Substitutions in a minibinder against a tick lipocalin

The starting design was a 63-residue minibinder that laid its first strand alongside a strand of its target, a lipocalin from the tick Rhipicephalus zambeziensis. Every structure and binding effect described here was a computational prediction, not a measurement.

Target sequence: MKLYLAFLSMNAFVLVHITGEIISTGCLADTLPASSNDTIYLVGYSLQLSLSNVMCVSSKFKERTDSGVKRFLTLAYIDTQTKKWVSEGRLFTVQFAEKDPLILKLNITGMPEQWKSLTGANSSYIVMYYNNDVMILSDRKRGYADEDRPVCSLWAKEKYKYHPEKITGLANISFHDNCAQPTFVPFDGTCWW

Starting binder sequence: EPEIIDPEDYDHVILRPDDDDDDDTLTAELEREDPDDPDSTRTLYAHLRKDGKLVVTMYLVDN

Predicted structure:
């Protein structure tokens, strides 16, 4: 049962990936939120990601590259010296890579080590699920390991920025069933960016 | 004379609230590759409005 569900998710992923390779210029760019021209928002994650001091995490598209995109990542935190909110944004690069014909992987460069420590960010992610509006990134693949669920992040376009609880269907099922300690973290109206 | 600066043209941006009572403005630090020398960077300090239309006063830093 669990392998079958993961296999179905991988099959949907593989179909999009194969279509993207065959029609190299358009399909992945339009359907994977990280590859799109749209702003994406971190609206959920596994509680194991220690993001309690960071909020308002979002990413804007900058430009396409040969193997991916450049995006701008923004976040807010409290400056320890001034005790005031600070918003910080940095350009970074996403490269799309295939580890296995059934797995789409995102490789991240341009992010300084301090930001990795602050956010728990990795140099690479597996795309566990995506549709036009939502993507789920994880630190490892589910489906071959037994009951262990990976640590995930849930990213969504503007439609779900303030109301990730309205995400339905396979996106919702994937986040709640396949991720460790899944938690929604909606934006509110106080974010500057 | 204020200039219009688009933060999306920069590689690194830090925004802080101004210290005064006006919560419509931010102090900004913006860094990008120098257009005249792509191996170096340029840092600008400015004041920005929060409304998504950015009108800033640039400051020279460390000349």
């Amino acid at each position: 049962m669990k392998l079958y569900l993961a296999f179905l998710s991988m099959n949907a992923f593989v179909l999009v990936h194969i279509t993207g390779e065959i029609i190299s210029t358009g399909c992945l760019a339009d359907t994977l939120p990280a590859s799109s021209n749209d702003t994406i928002y971190l609206v959920g994650y596994s509680l194991q990601l220690s993001l309690s001091n960071v909020m308002c995490v979002s990413s804007k598209f900058k430009e396409r590259t040969d193997s991916g995109v450049k995006r701008f990542l923004t976040l807010a935190y409290i400056d320890t010296q001034t005790k005031k909110w600070v918003s910080e944004g940095r350009l970074f690069t996403v490269q799309f890579a295939e580890k296995d014909p059934l797995i789409l992987k995102l490789n991240i460069t341009g992010m300084p080590e301090q930001w990795k420590s602050l956010t728990g960010a990795n140099s690479s992610y597996i795309v566990m699920y995506y549709n036009n509006d939502v993507m789920i990134l994880s630190d490892r693949k589910r489906g071959y390991a037994d009951e262990d669920r990976p640590v995930c992040s849930l990213w969504a376009k503007e439609k779900y920025k303030y109301h990730p609880e309205k995400i339905t269907g396979l996106a919702n099922i994937s986040f709640h069933d396949n991720c460790a300690q899944p938690t929604f973290v909606p934006f509110d109206g106080t974010c500057w960016w | 004379e204020p200039e219009i600066i688009d933060p999306e043209d920069y590689d690194h941006v830090i925004l802080r609230p101004d210290d005064d009572d006006d919560d419509d403005t931010l102090t900004a630090e913006l860094e990008r590759e120098d257009p005249d020398d792509p191996d170096s960077t340029r840092t600008l300090y400015a004041h920005l409005r929060k409304d998504g239309k950015l009108v800033v006063t640039m400051y020279l830093v460390d000349n």

The two strands paired in antiparallel fashion, with backbone hydrogen bonds joining binder Asp11, Val13 and Leu15 to target Leu91, Gly89 and Ser87, respectively. Side chains alternate between the faces of a strand. On one face, binder His12, Ile14 and Arg16 met the target row of Arg90, Glu88 and Val86. On the other, binder Val13 and Leu15 reached the target's aromatic Phe72, Trp192 and Trp193, and binder Leu26 and Lys50 also leaned on Trp192. At the ends of this stretch, binder Glu8 engaged target Lys60 and Lys62, and binder Pro17 rested against target Lys84.

Each variant was made from the best design so far, called the incumbent, and compared with it. All substitutions were in the binder.

Variant 1. The I14E variant was predicted to be a far weaker binder than the incumbent. Ile14, in the first strand, had rested against target Glu88. With glutamate there, the binder could not be placed reliably on the target, so no new contacts could be read. A likely reason was repulsion between neighboring carboxylates in the middle of the paired strands. The starting design remained the incumbent.

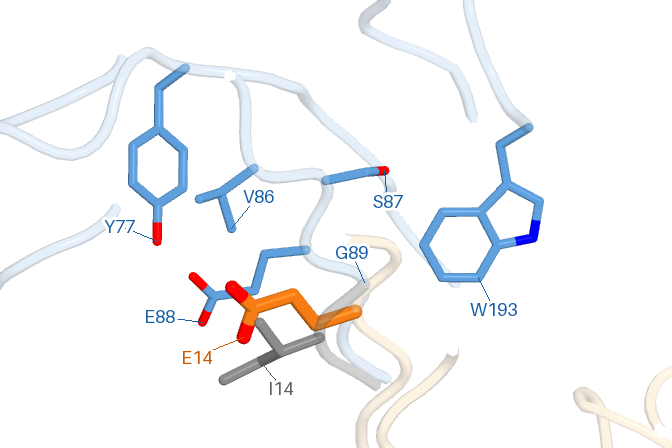
I14E overlaid on the earlier pose near target Val86, Ser87 and Glu88, with the old side chain gray, the new one orange and target residues blue. Dashes in these pictures mark polar contacts in a single prediction; some don't hold up in repeat predictions, and the text doesn't count them.

Variant 2. For the D19I variant, binding was expected to be stronger than the incumbent's. Position 19 lay in the loop after the first strand, and both aspartate and isoleucine only grazed target Lys84. The gains appeared elsewhere, as binder Glu8 met target Phe72 and binder Leu48 met target Trp192. The local contact did not explain the result, though isoleucine may have altered how the loop settled. D19I was carried forward.

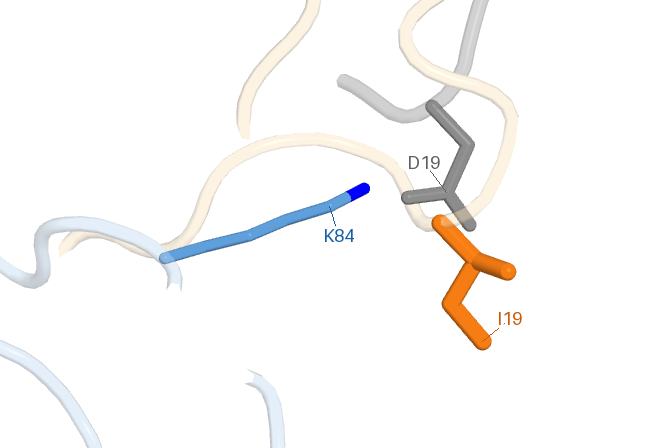
D19I beside target Lys84.

Variant 3. The next substitution examined was I19V, and predicted binding was diminished by it. Valine keeps the branched shape of isoleucine but is a carbon shorter. It lost even the glancing contact with target Lys84, and binder Glu8 came away from target Phe72. This suggested that the reach of the side chain mattered, beyond its simply being nonpolar. Ile19 stayed.

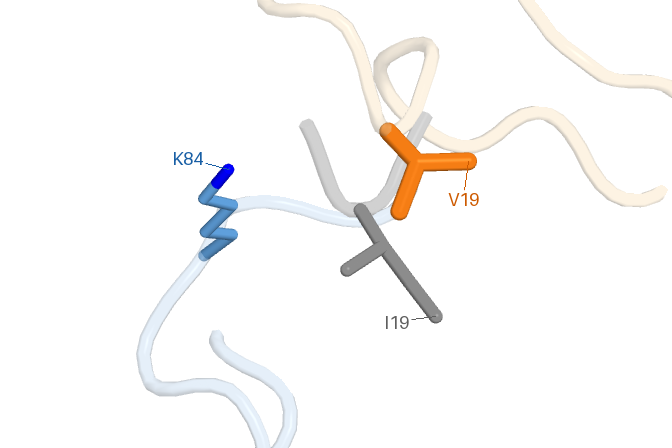
I19V with target Lys84.

Variant 4. Modelled binding after E8M was stronger. Glu8, in the loop before the first strand, had formed a salt bridge with target Lys60 and lain against that residue and Phe72. Methionine gave up the salt bridge, but kept the other contacts and the backbone hydrogen bond to target Lys62, and it also nestled against Lys62. Binder Pro7 gained contact with target Phe72, while binder His12 no longer pressed against target Glu88. Lysine has a long hydrocarbon stem beneath its charge, and a flexible nonpolar side chain among these stems and an aromatic ring was apparently worth more than the ion pair. E8M joined the incumbent.

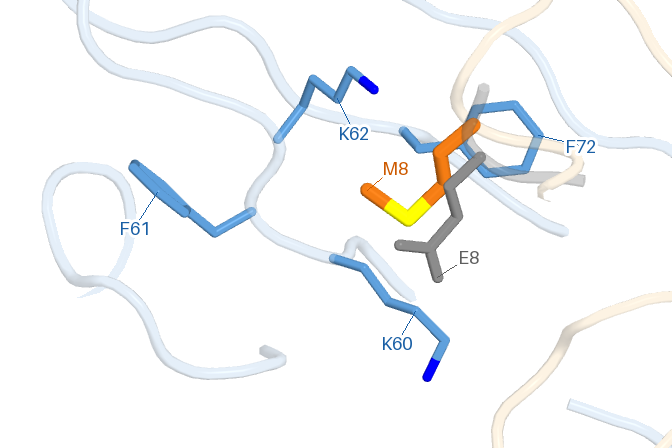
E8M among target Lys60, Phe61, Lys62 and Phe72.

Variant 5. The prediction for D9E, I14V, L15A and D18N together was severely impaired binding. In the incumbent, Asp9 formed a salt bridge with target Lys62, Ile14 touched target Glu88, Leu15 lay against target Trp192 and Trp193, and Asp18 brushed target Lys84. The variant had no dependable bound structure. L15A was a plausible culprit, since alanine removes most of the side chain that met the tryptophans, but the substitutions were not separated. None was kept.

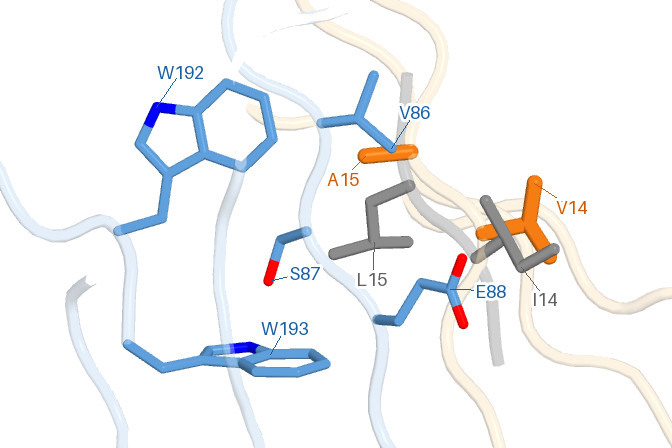
L15A and I14V overlaid on the earlier pose, with target Ser87, Glu88, Trp192 and Trp193.

Variant 6. With M8L, L15M, D21G and E29T in place, predicted binding fell. Leu8 retained target Lys60 and Phe72 and the backbone bond to Lys62, but no longer lay against Lys62. Met15 reproduced the contacts of leucine, and positions 21 and 29 had no lasting contact before or after. Binder His12 regained its packing with target Glu88, whereas binder Pro7 left target Phe72 and binder Leu48 left the target tryptophans. Looser nonpolar packing may have accounted for the decline, though no single substitution could be blamed. The incumbent stood.

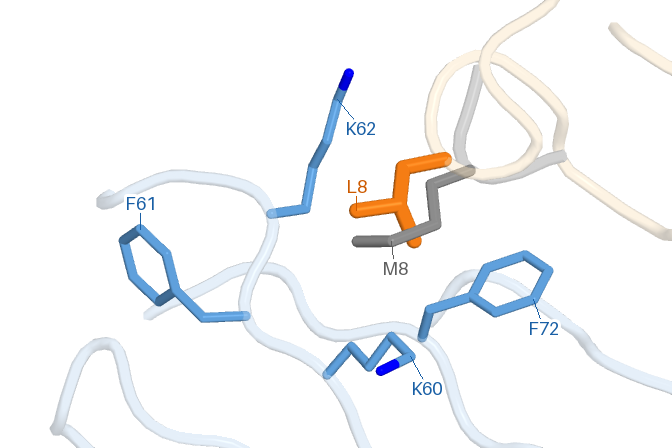
M8L with target Lys60, Phe61, Lys62 and Phe72.

Variant 7. The variant combining I14V, E33D, D37A and K50A was predicted to be a stronger binder than the incumbent. Val14 still touched target Glu88, and Asp33, in a loop, preserved the salt bridge that glutamate had made with target Arg90. Loop positions 37 and 50 had no persistent target contact in either design, and binder His12 lost its hydrogen bond to Arg90. The contacts thus offered no explanation for the gain, and the credit belonged to the set as a whole. All four substitutions were carried forward.

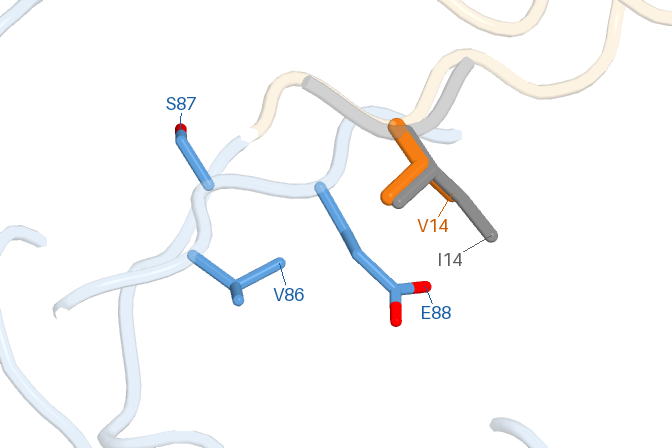
I14V opposite target Val86, Ser87 and Glu88.

Variant 8. For the variant with P7H, M8L, P17V and L48R, binding was expected to be much weaker than the incumbent's. Each replaced residue had supplied nonpolar contact: Pro7 with target Phe72, Met8 with target Lys60, Lys62 and Phe72, Pro17 with target Lys84 and Trp192, and Leu48 with Trp192. No convincing complex emerged. Removing two prolines could have loosened the backbone, and arginine brought a charge to a nonpolar contact, but their individual effects were unknown. The set was discarded.

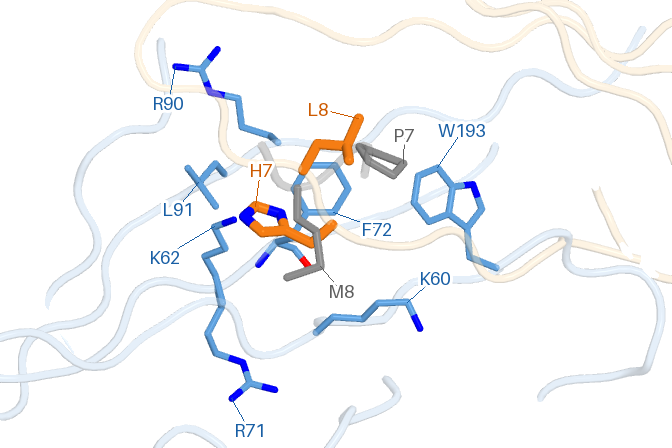
M8L and P7H overlaid on the earlier pose, near target Lys60, Lys62 and Phe72.

Variant 9. Here L48Y was examined, and it lowered predicted binding. Leu48, in the third strand, had touched target Trp192, and tyrosine reached both Trp192 and Trp193. Binder His12 also packed with target Glu88 again, but binder Pro7 lost target Phe72. The larger ring may have shifted the binder at the expense of contact elsewhere, a reminder that touching more of the target need not mean fitting it better. Leu48 was retained.

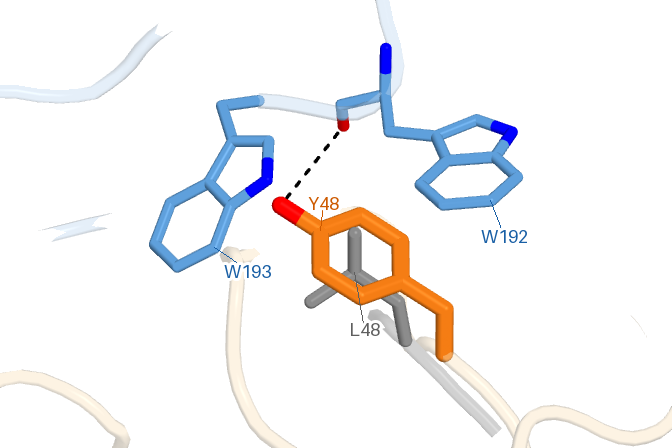
L48Y against target Trp192 and Trp193.

Variant 10. Computed binding after V13G was far weaker. Val13 had sat in the middle of the paired strand, its backbone bonded to target Gly89 and its side chain against target Phe72. With glycine, the binder's position became uncertain. Glycine can make the same backbone bonds, but it has no side chain to cover the ring and favors strands much less than valine does, so both packing and strand stability probably suffered. Val13 stayed.

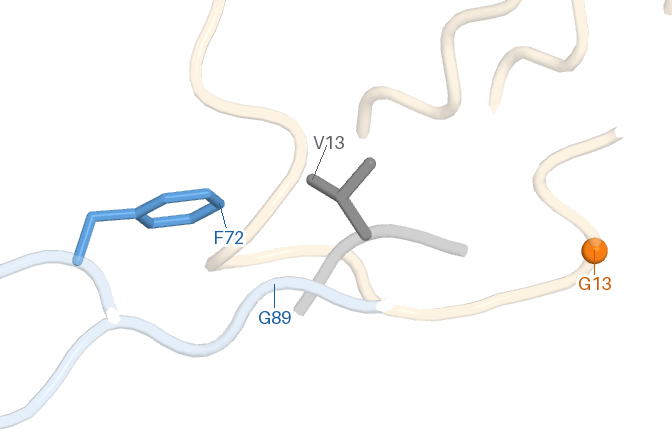
V13G overlaid on the earlier pose, with target Phe72 and Gly89.

Variant 11. The calculation for M8I, D9Q, L15S and D33Q gave greatly impaired binding. No trustworthy arrangement of the two proteins was found. The neutral glutamines could not reproduce the salt bridges from Asp9 to target Lys62 and from Asp33 to target Arg90. Serine put a small polar group where Leu15 had met the target tryptophans, and isoleucine put a branched side chain where Met8 had lain among the target lysines. Any of these could have contributed, and the incumbent was unchanged.

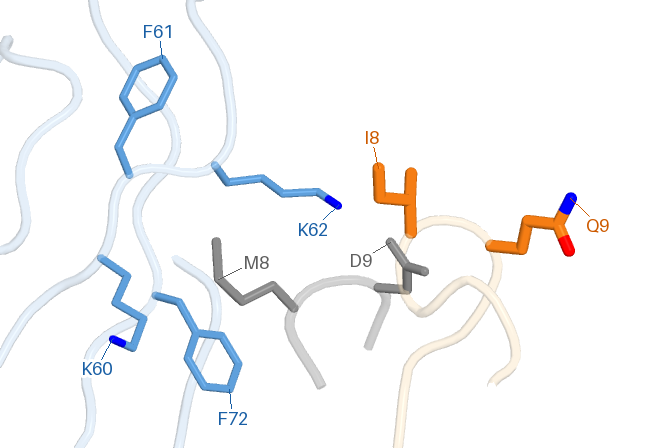
M8I and D9Q overlaid on the earlier pose, near target Lys60, Lys62 and Phe72.

Variant 12. With M8L, L15M, I19P and A28V in place, modelled binding dropped. As in variant 6, Leu8 lost the packing against target Lys62, binder Pro7 left target Phe72, and Met15 kept the contacts of leucine. Ile19 by now made a backbone hydrogen bond to target Lys84, which proline only skimmed. Position 28 stayed out of contact, and binder His12 gained packing with target Glu88 and a hydrogen bond to target Arg90. The recurring losses cast suspicion on M8L, but L15M was present both times too. Nothing was adopted.

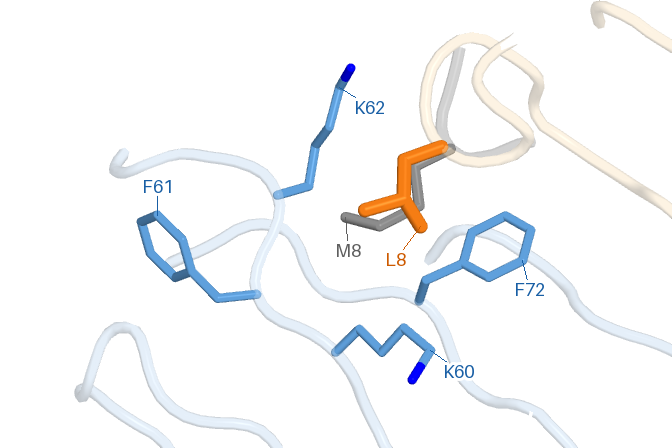
M8L beside target Lys60, Lys62 and Phe72.

Variant 13. The V13R variant was predicted to be a much weaker binder than the incumbent. It could not be docked with any certainty. Arginine placed a long, charged side chain where valine had fitted against target Phe72, next to the backbone pairing with target Gly89. Together with the glycine result, this suggested a site suited to a compact, nonpolar, strand-forming residue. Val13 was kept.

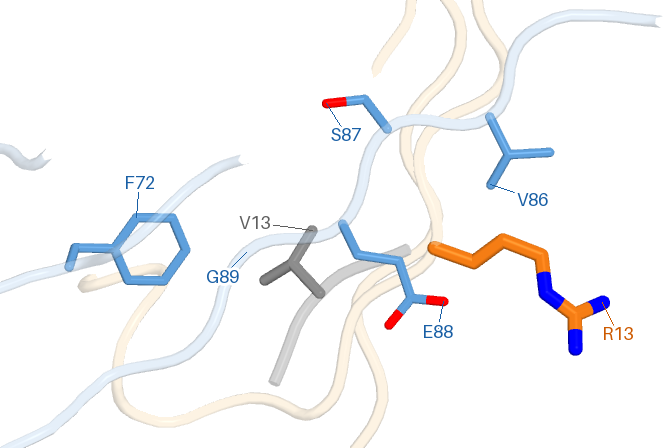
V13R overlaid on the earlier pose, with target Phe72, Glu88 and Gly89.

Variant 14. For the L15R variant, binding was expected to be far below the incumbent's. Leu15 had paired with the backbone of target Ser87 while lying against target Trp192 and Trp193, and the variant had no well-defined binding mode. Arginine can stack on tryptophan, but here the cost of partly burying its charge presumably outweighed any such benefit. This fitted the earlier variants, in which methionine had preserved these contacts and the sets containing alanine or serine had not held a position. Leu15 remained.

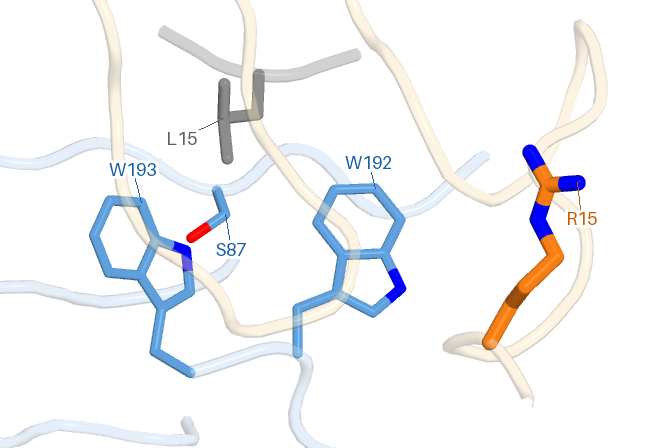
L15R overlaid on the earlier pose, with target Ser87, Trp192 and Trp193.

Variant 15. H12L, V14A, I19P and L48V were examined together, and they sharply diminished predicted binding. His12 had hydrogen-bonded to target Glu88 and rested against target Arg90. Val14 had touched Glu88, the Ile19 backbone had bonded to target Lys84, and Leu48 had met target Trp192. The modelled complex was too uncertain to interpret. The set removed a polar side chain, shortened two nonpolar ones and constrained a loop, so this variant alone could not locate the cause. It was set aside.

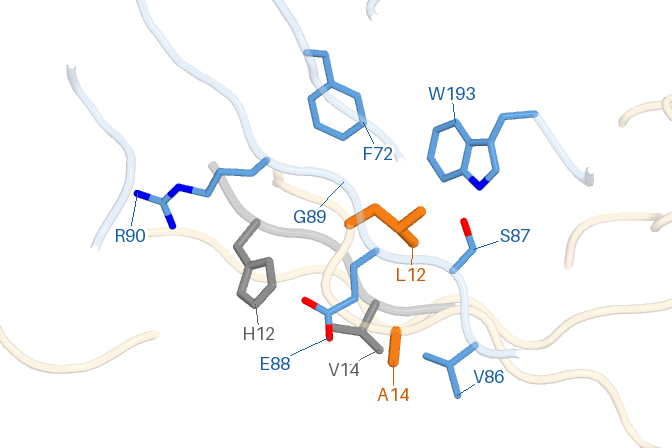
H12L and V14A overlaid on the earlier pose, opposite target Val86, Glu88 and Arg90.

Variant 16. Predicted binding after H12L alone was far weaker. Again the binder found no reliable placement. Leucine is similar to histidine in size, but its side chain cannot hydrogen-bond to target Glu88, and it probably made a poor neighbor for the charges of Glu88 and Arg90. This substitution was enough to produce a loss like that of variant 15, although that did not clear its companions there. His12 stayed.

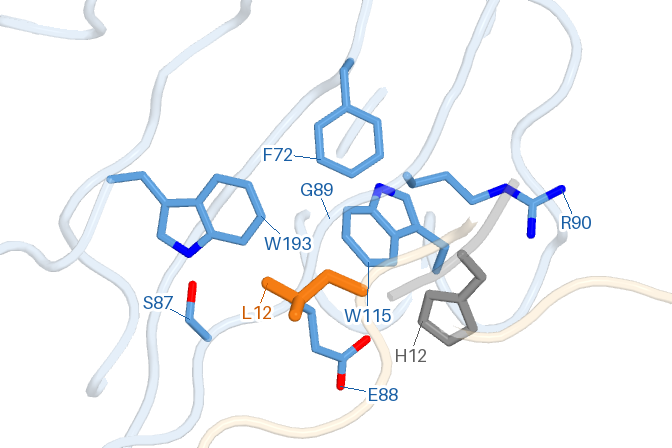
H12L overlaid on the earlier pose, near target Glu88, Gly89 and Arg90.

Variant 17. The prediction for I19A was impaired binding. The backbone hydrogen bond to target Lys84 disappeared, leaving alanine without stable target contact, although binder His12 regained its hydrogen bond to target Arg90. Since a backbone bond does not directly involve the side chain, isoleucine may have acted by positioning the loop, something aspartate, valine and alanine all seemed to do less well. Ile19 was retained.

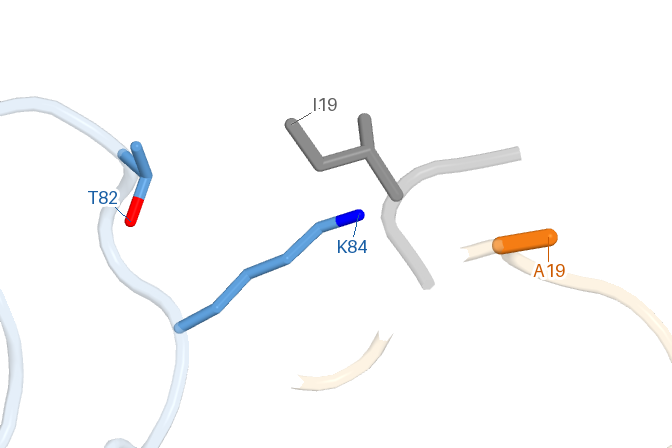
I19A near target Thr82 and Lys84.

Variant 18. With V14R in place, predicted binding stayed about level. Arginine kept valine's contact with target Glu88, added a salt bridge to it and reached target Val86. The costs of desolvating and ordering a long side chain may have offset these gains. Position 14 thus accepted a positive charge where a negative one had been very costly, consistent with repulsion by Glu88 in variant 1. The incumbent kept Val14.

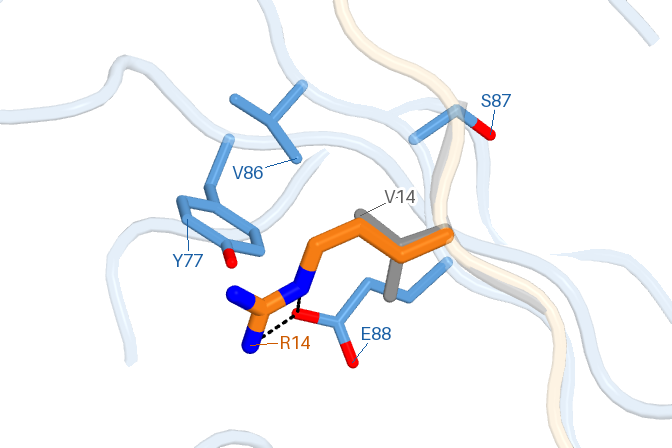
V14R with target Tyr77, Val86, Ser87 and Glu88.

The best design overall was variant 7, which carried E8M, I14V, D19I, E33D, D37A and K50A. It was predicted to bind far better than the starting design, and its interface was modelled with confidence.

Final binder sequence: EPEIIDPMDYDHVVLRPDIDDDDDTLTAELERDDPDAPDSTRTLYAHLRADGKLVVTMYLVDN

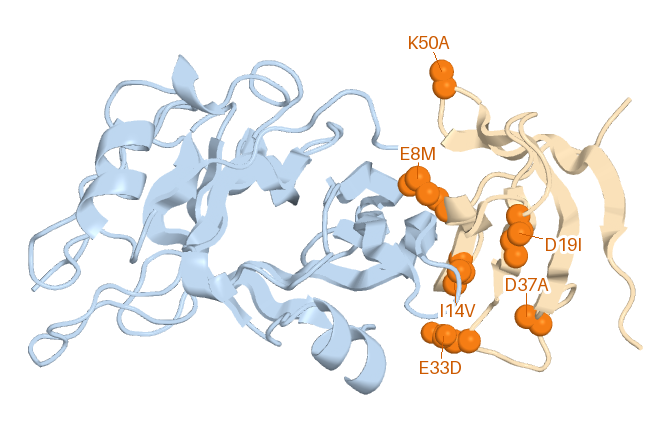
The whole final complex, with the target pale blue, the binder pale orange and the side chains that differ from the start as orange spheres.

For this target, the predictions favored a binder strand paired through positions 11, 13 and 15 with target Leu91, Gly89 and Ser87, each face having its own chemistry. The aromatic face called for nonpolar side chains of the right size: Val13 against target Phe72, and Leu15, supported by Pro17, Leu26 and Leu48, at the target tryptophans. The charged face called for the hydrogen-bonding His12 beside target Glu88 and Arg90, while position 14 accepted valine, isoleucine or arginine.

In the flanking loops, the predictions favored Met8 among target Lys60, Lys62 and Phe72, and Ile19 near target Lys84. Binder Asp9 and Asp33 supplied salt bridges to target Lys62 and Arg90, though their worth was never isolated. The choices most strongly disfavored were glycine or arginine at 13, arginine at 15, leucine at 12 and glutamate at 14, with smaller predicted penalties for tyrosine at 48 and for shortening the side chain at 19.